# Designing a minibinder for a DUF3223 domain-containing protein

The target is a DUF3223 domain-containing protein from Micrococcales.

Target sequence: MSITINDESFPSQKAARARAGEILHRHPLMEPITGPDLDFVLALFLQHPRAHQKAGTGLRHFVVGNSLHGPVLNFFVVRTDGTYDDFSIKQCVAAAACNTDTKELR

Starting binder: SNSAERVSAARRFIRKFIKKNDKGVKAKDIRSALREWAKKNGMSEEEAKFLIAVIMFILEQQQ

Here is the predicted structure of the unmutated complex.
């Protein structure tokens, strides 16, 4: 199965999650993500089933931050009103995989 | 389809819109064009607002 995010194909969900993990670990916490990494993070975010809800008032930028439950890193969308929300890499990748399967069946 | 596919289609539309207007295109013009495009494509006002927010964010990053 091939999964497409940001016009890049991945052979598995694990491979896609690994790419997101590389980005997580190369950005300073709570600083805006820019450049090619932003392109990927935005494309990943847009796969999320609740991207519309998480975007809220509008997009200001994306950051890497700590999870509330330990040293686990996660992506956060920061809204134009200064509020923010995290979004699950696993859910985004799973949603992207479902879209690929749907296209293949048609 | 999903948000990523809608965003891709909107980006193609807005590139054509900007190309058709020889002079500089203001943010106001882009938002108006996207709203009309979204309406023609059967999107609710809420969906259009989300799309506009994403497209304006993308364009801002390119400056």
């Amino acid at each position: 199965m091939s999964i497409t995010i940001n016009d890049e194909s991945f052979p598995s969900q694990k491979a896609a999650r690994a790419r997101a993990g590389e980005i997580l670990h190369r950005h300073p916490l709570m600083e805006p993500i820019t450049g090619p990494d932003l392109d990927f993070v935005l494309a990943l975010f847009l796969q999320h089933p609740r991207a519309h809800q998480k975007a809220g008032t509008g997009l200001r930028h994306f950051v890497v931050g700590n999870s509330l439950h330990g040293p686990v890193l996660n992506f956060f969308v920061v809204r134009t009103d200064g509020t923010y929300d995290d979004f699950s890499i696993k859910q985004c990748v799973a949603a992207a995989a479902c879209n690929t399967d749907t296209k293949e069946l048609r | 389809s999903n948000s990523a596919e809608r965003v891709s289609a909107a980006r193609r539309f807005i590139r054509k819109f900007i190309k058709k207007n020889d002079k500089g295109v203001k943010a106001k013009d882009i938002r108006s064009a996207l709203r009309e495009w979204a309406k023609k494509n059967g999107m609710s006002e809420e969906e259009a607002k989300f799309l506009i927010a994403v497209i304006m964010f993308i364009l801002e990053q390119q400056q």

Every structure and binding effect here, however plausible, is a prediction rather than a measurement.

## The binder's first and third helices

Problem 1. Predicted gain, loss or no change from replacing binder residues A to M at position 4, F to Y at 50 and F to Q at 57?

Solution. A large loss, with no reliable pose. In the starting binder, F50 packs against target L46, A51, H52 and A55, and F57 against target L38, L42 and L59 through F62. Polar glutamine probably suits that largely hydrophobic patch poorly.

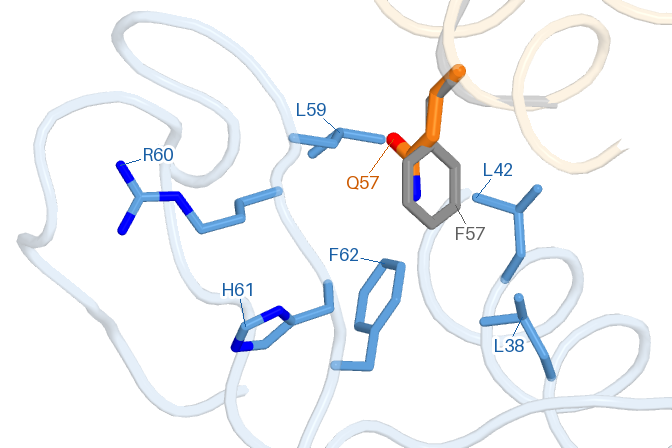
F to Q at 57, overlaid on the earlier pose near target L38, L42 and F62, with the old side chain gray, the new orange and the target blue. In every panel, a dashed line is a polar contact in that particular model; the discussion ignores those that don't recur across predictions.

Problem 2. Is predicted binding enhanced by R to A at position 6, E to S at 46 and A to M at 53?

Solution. Yes, enhanced, and this becomes the running best. Binder A53 only grazes target G58, whereas the longer, flexible M53 packs against G58 and L59. That added nonpolar contact may explain the gain, though the round cannot isolate it. Binder position 6 stays clear of the target, and 46 still brushes target H52.

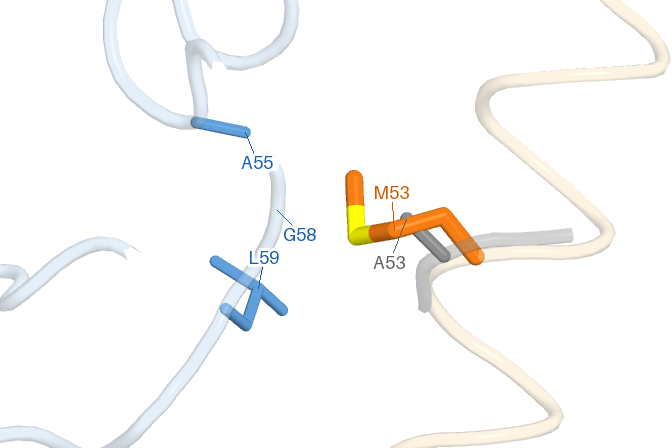
A to M at 53, with target A55, G58 and L59.

Problem 3. Do V to R at position 7, F to L at 57 and Q to I at 61 strengthen or weaken the modelled complex?

Solution. They weaken it greatly, leaving the pose uncertain. Binder V7 rests on target L46, an unlikely partner for a charge, and Q61 on target L38. Leucine at 57 is hydrophobic but may not cover what the ring does.

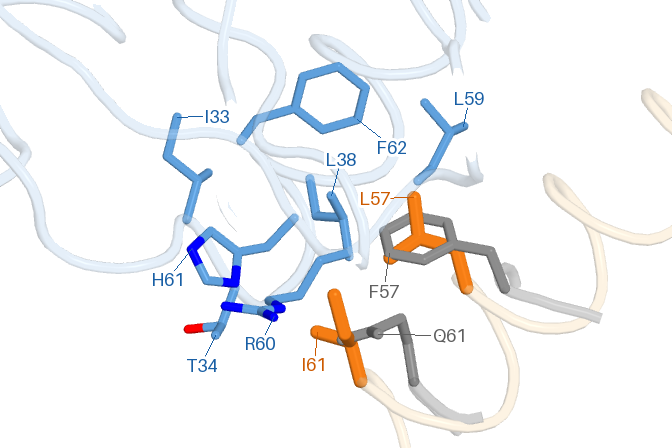
F to L at 57 and Q to I at 61, with target L38, L59 and F62.

Problem 4. Say what E to V at position 5, S to N at 46, F to L at 50 and F to D at 57 do to the predicted interaction.

Solution. They loosen it drastically, and no dependable pose emerges. Valine cannot keep binder E5's salt bridge to target K103, both interface rings go, and aspartate would probably be costly to bury among the target's leucines.

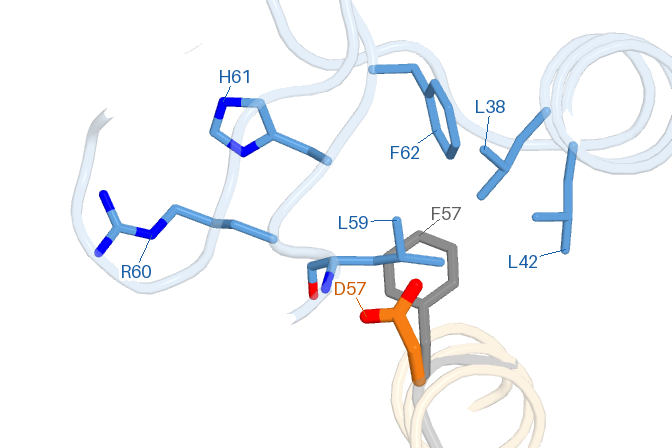
F to D at 57, overlaid on the earlier pose near target L38, L42 and L59.

Problem 5. Predicted gain, loss or no change from N to D at position 2, E to Y at 5, F to W at 50 and I to V at 58?

Solution. A loss. Binder W50 hydrogen-bonds to the backbone of target H52 and packs on H52 and A55, but gives up L46 and A51. Binder S3 and V54 also lose target L46, and the shorter V58 hardly reaches target L42. The salt bridge and position 2's faint contacts go too. One new hydrogen bond apparently cannot repay all this.

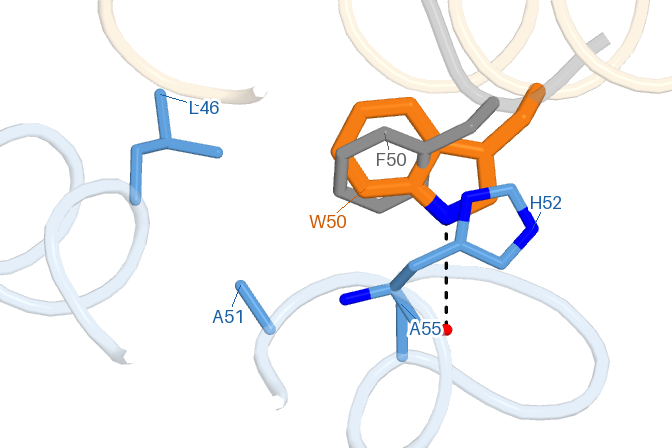
F to W at 50, with target L46, A51, H52 and A55.

## The third helix and the target's strand

Problem 6. Is predicted binding enhanced by E to D at position 5, S to N at 46, F to K at 57 and Q to Y at 61?

Solution. No, diminished. Binder D5, N46 and Y61 keep their predecessors' contacts, which points toward position 57. K57 packs on target L59 and hydrogen-bonds to its backbone, but loses L38, L42, H61 and F62.

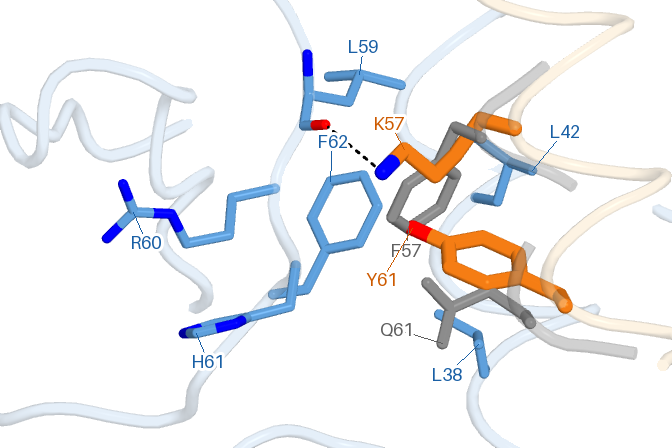
F to K at 57 and Q to Y at 61, with target L38 and L59.

Problem 7. Do M to Q at position 53, V to L at 54 and F to H at 57 strengthen or weaken the modelled complex?

Solution. They weaken it sharply, with no convincing pose. Binder positions 53 and 57 both turn polar beside target L59, and leucine may fit target L46 less snugly than V54 does.

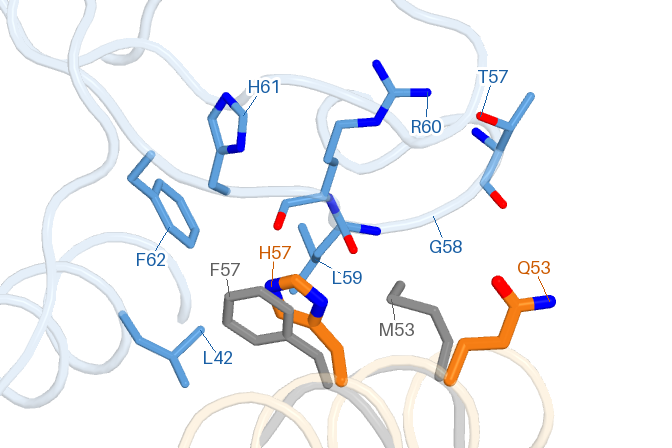
F to H at 57 and M to Q at 53, overlaid on the earlier pose near target G58, L59 and F62.

Problem 8. Say what F to M at position 50, M to G at 53, F to W at 57 and Q to R at 61 do to the predicted interaction.

Solution. They loosen it severely, and the binder's placement becomes unclear. Glycine removes the side chain lying on target G58 and L59 and tends to destabilize helices. Tryptophan may be too bulky for F57's site.

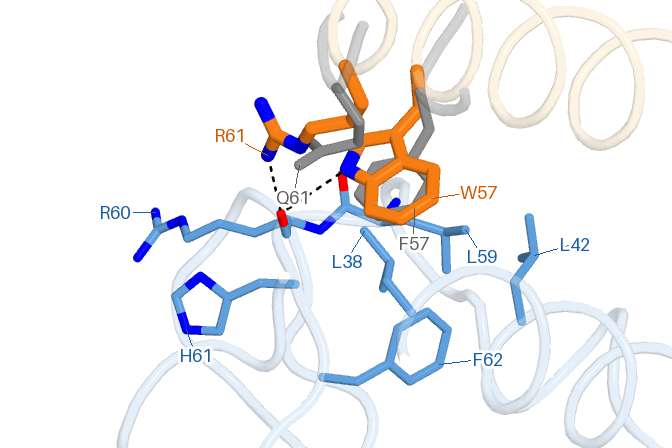
F to W at 57 and Q to R at 61, with target L38, L42 and F62.

## Around target L46 and L59

Problem 9. Predicted gain, loss or no change from S to Y at position 3, M to Y at 53, V to F at 54 and Q to Y at 61?

Solution. A large loss, without a settled pose, although both original interface phenylalanines remain. Binder S3 and V54 are small residues against target L46, so rings there might hold the surfaces apart.

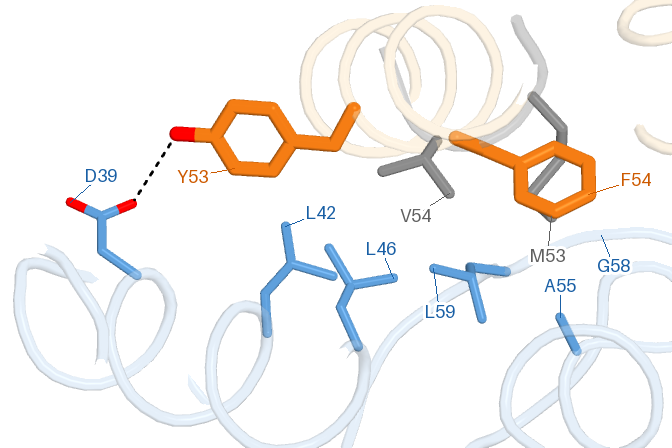
V to F at 54 and M to Y at 53, with target L42, L46 and L59.

Problem 10. Is predicted binding enhanced by E to L at position 5, F to Y at 50, M to A at 53 and V to Y at 54?

Solution. No, greatly diminished, with the pose in doubt. The binder gives up its salt bridge and its methionine, while two tyrosines may crowd target L46.

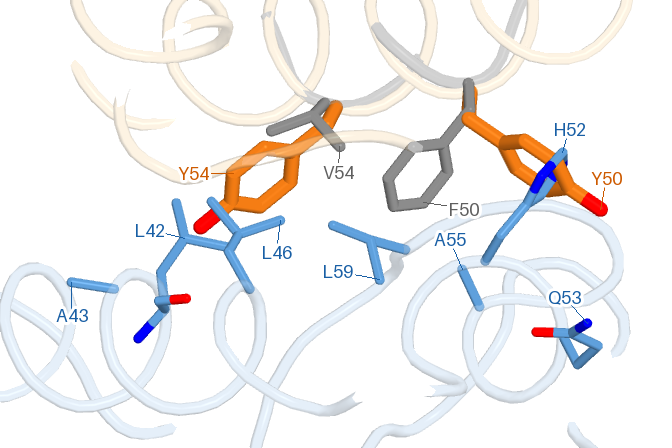
F to Y at 50 and V to Y at 54, overlaid on the earlier pose near target L46 and H52.

Problem 11. Do A to G at position 4, F to I at 50, V to L at 54 and F to Y at 57 strengthen or weaken the modelled complex?

Solution. They weaken it greatly, and no clear pose results. Binder A4, F50 and V54 all pack on target L46 in the running best, so that cluster is probably disturbed from several sides.

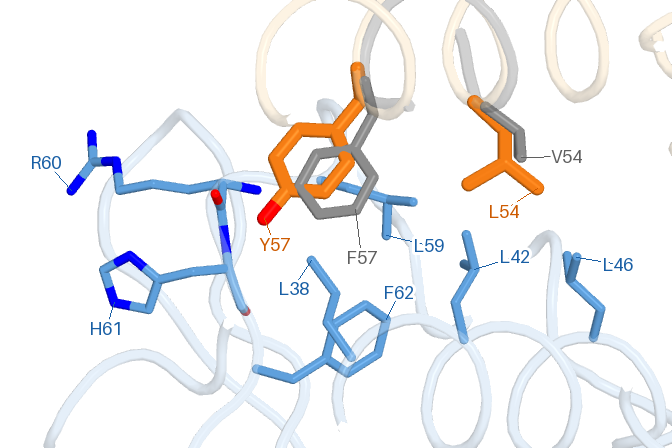
F to Y at 57 and V to L at 54, overlaid on the earlier pose near target L42, L46 and F62.

Problem 12. Say what F to L at position 50, V to T at 54, F to R at 57 and Q to M at 61 do to the predicted interaction.

Solution. They loosen it drastically, leaving no trustworthy pose. Threonine matches valine's shape but brings a hydroxyl toward target L46, and arginine brings charge toward target L38 and L42. Both plausibly undermine hydrophobic packing.

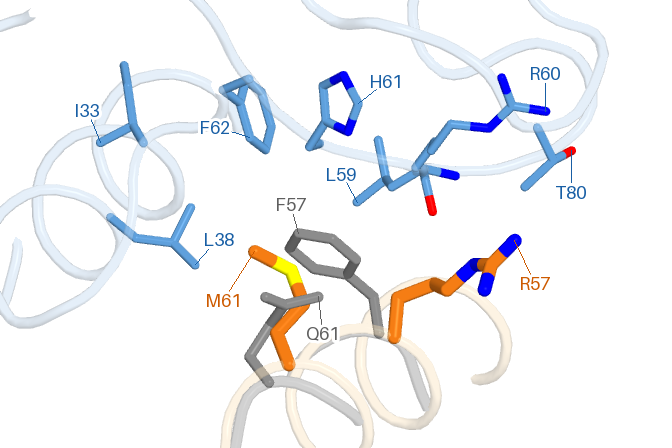
F to R at 57 and Q to M at 61, overlaid on the earlier pose near target L38, L59 and F62.

Problem 13. Predicted gain, loss or no change from S to V at position 3, A to F at 4, V to E at 7 and F to L at 57?

Solution. A large loss, with the pose unresolved. Binder positions 3, 4 and 7 present small, uncharged side chains to target L46. Bulk and charge likely disrupt that face, while position 57 also loses its ring.

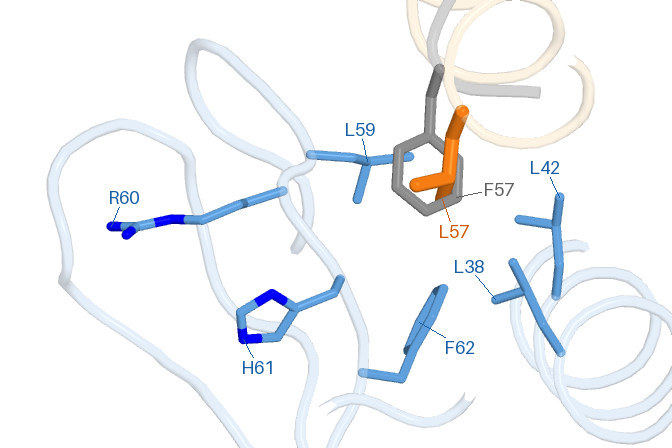
F to L at 57, with target L38, L42 and F62.

## Along the binder's third helix

Problem 14. Is predicted binding enhanced by S to D at position 32, F to I at 50 and F to P at 57?

Solution. No, sharply diminished, with no firm pose. Binder S32 makes no lasting target contact, so the lost rings are likelier causes. Proline also lacks the backbone NH that a helix needs.

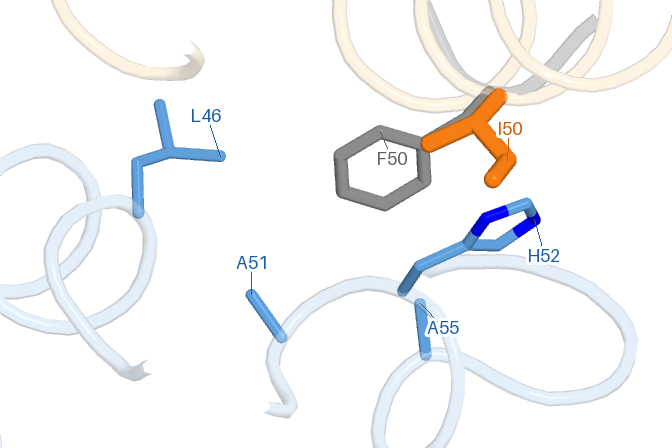
F to I at 50, overlaid on the earlier pose near target L46, H52 and A55.

Problem 15. Do N to Q at position 2, V to M at 7, M to R at 53 and F to Y at 57 strengthen or weaken the modelled complex?

Solution. They weaken it severely, and the pose is unreliable. Binder R53 and Y57 would bring a charge and a hydroxyl toward target L59, where nonpolar groups seem more at home.

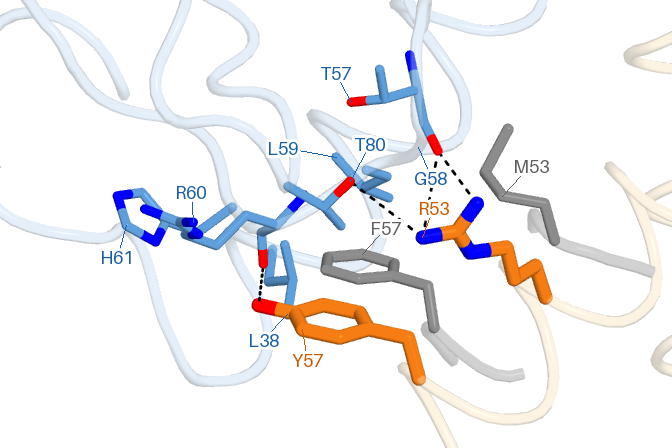
F to Y at 57 and M to R at 53, with target G58, L59 and R60.

Problem 16. Say what F to Y at position 50, V to M at 54 and Q to E at 61 do to the predicted interaction.

Solution. They loosen it greatly, with no credible pose. Keeping binder F57 is not enough. The added hydroxyl and length near target L46, or the charge beside target L38, could be responsible.

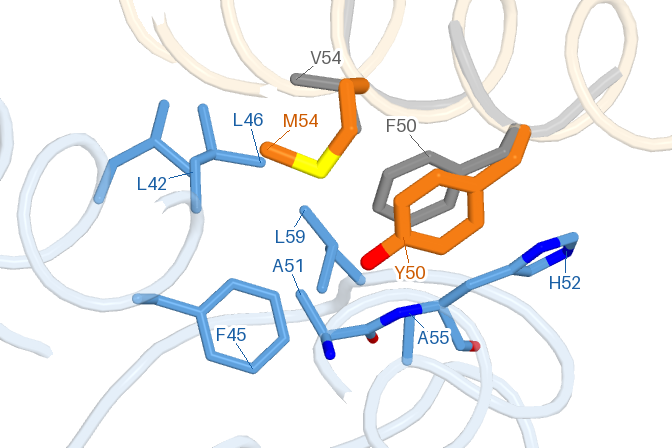
F to Y at 50 and V to M at 54, overlaid on the earlier pose near target L46 and A55.

## The binder's N-terminus and third helix

Problem 17. Predicted gain, loss or no change from N to P at position 2, E to R at 5, D to G at 22 and E to S at 47?

Solution. A gain, giving a new running best with a shifted pose. Binder N2 only skims target Q47 and N99, whereas P2 packs on target D101 and T102. Proline is well tolerated at the start of a helix and may steady this end. Binder S1 gains a backbone hydrogen bond to target Q47.

In exchange, binder S3 and A4 stop packing on target L46, and R5 trades the salt bridge to target K103 for a glancing contact with D101. Binder positions 22 and 47 remain off the interface. No single replacement can take the credit.

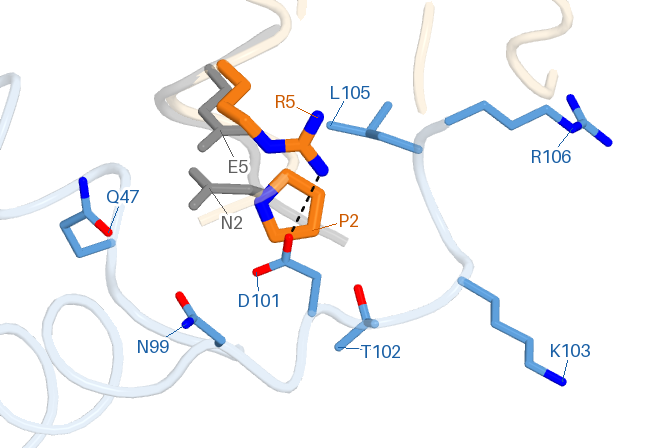
E to R at 5 and N to P at 2, with target D101, T102 and K103.

Problem 18. Is predicted binding enhanced by S to E at position 3, S to K at 46, F to I at 50 and V to F at 54?

Solution. No, greatly diminished, and the pose is uncertain. Binder positions 3 and 46 have only faint contacts to lose. More likely, I50 cannot span target L46 to A55 as the ring does, and F54 crowds L46.

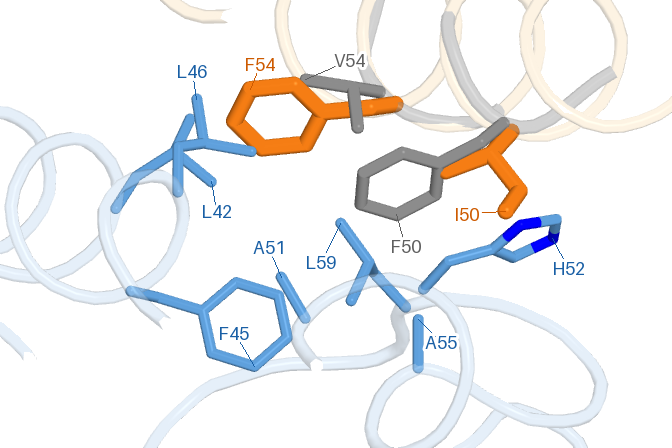
F to I at 50 and V to F at 54, overlaid on the earlier pose near target L46, H52 and A55.

Problem 19. Do S to R at position 1, F to L at 50, M to V at 53 and I to Q at 58 strengthen or weaken the modelled complex?

Solution. They weaken it drastically, with no dependable pose. The binder's side chains shrink at 50 and 53 and turn polar against target L42, probably eroding the packing. The change at position 1 is harder to judge, since the hydrogen bond there involves backbone.

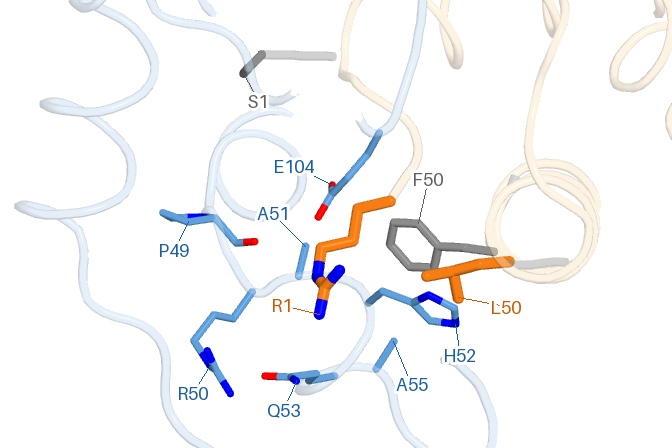
S to R at 1 and F to L at 50, overlaid on the earlier pose near target A51, H52 and A55.

## What the target wants

The overall best comes from round 17 and carries the replacements of rounds 2 and 17. It has a confidently modelled interface and is predicted to bind far better than the start.

Final binder: SPSARAVSAARRFIRKFIKKNGKGVKAKDIRSALREWAKKNGMSESSAKFLIMVIMFILEQQQ

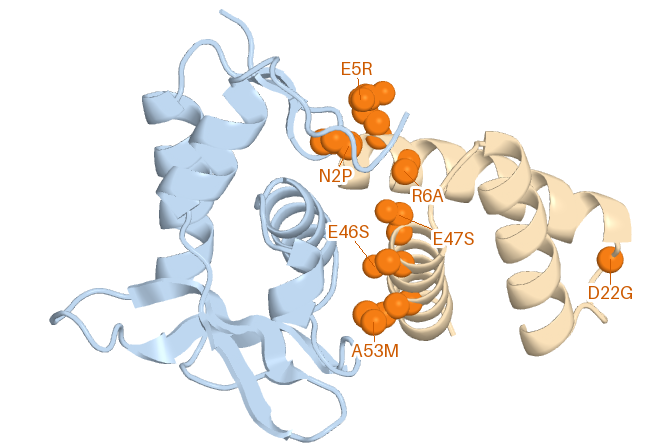
The final complex, with the target pale blue, the binder pale orange and side chains that differ from the start as orange spheres.

The predictions favor a hydrophobic face built on two binder phenylalanines: F50 against target L46, A51, H52 and A55, and F57 against target L38, L42, L59, H61 and F62. Every variant replacing either fares worse, though always with other replacements alongside.

Around them, the favored binder has compact V7 and V54 on target L46, I58 on target L42, uncharged Q61 on target L38 and flexible M53 on target G58. Its N-terminus adds small residues, with S1 at target Q47, P2 at target D101 and T102, and A6 at target L105. The starting salt bridge appears dispensable.

The predictions argue against charged or newly polar groups facing the target's leucines, extra bulk around target L46, and exchanging broad packing for a lone hydrogen bond.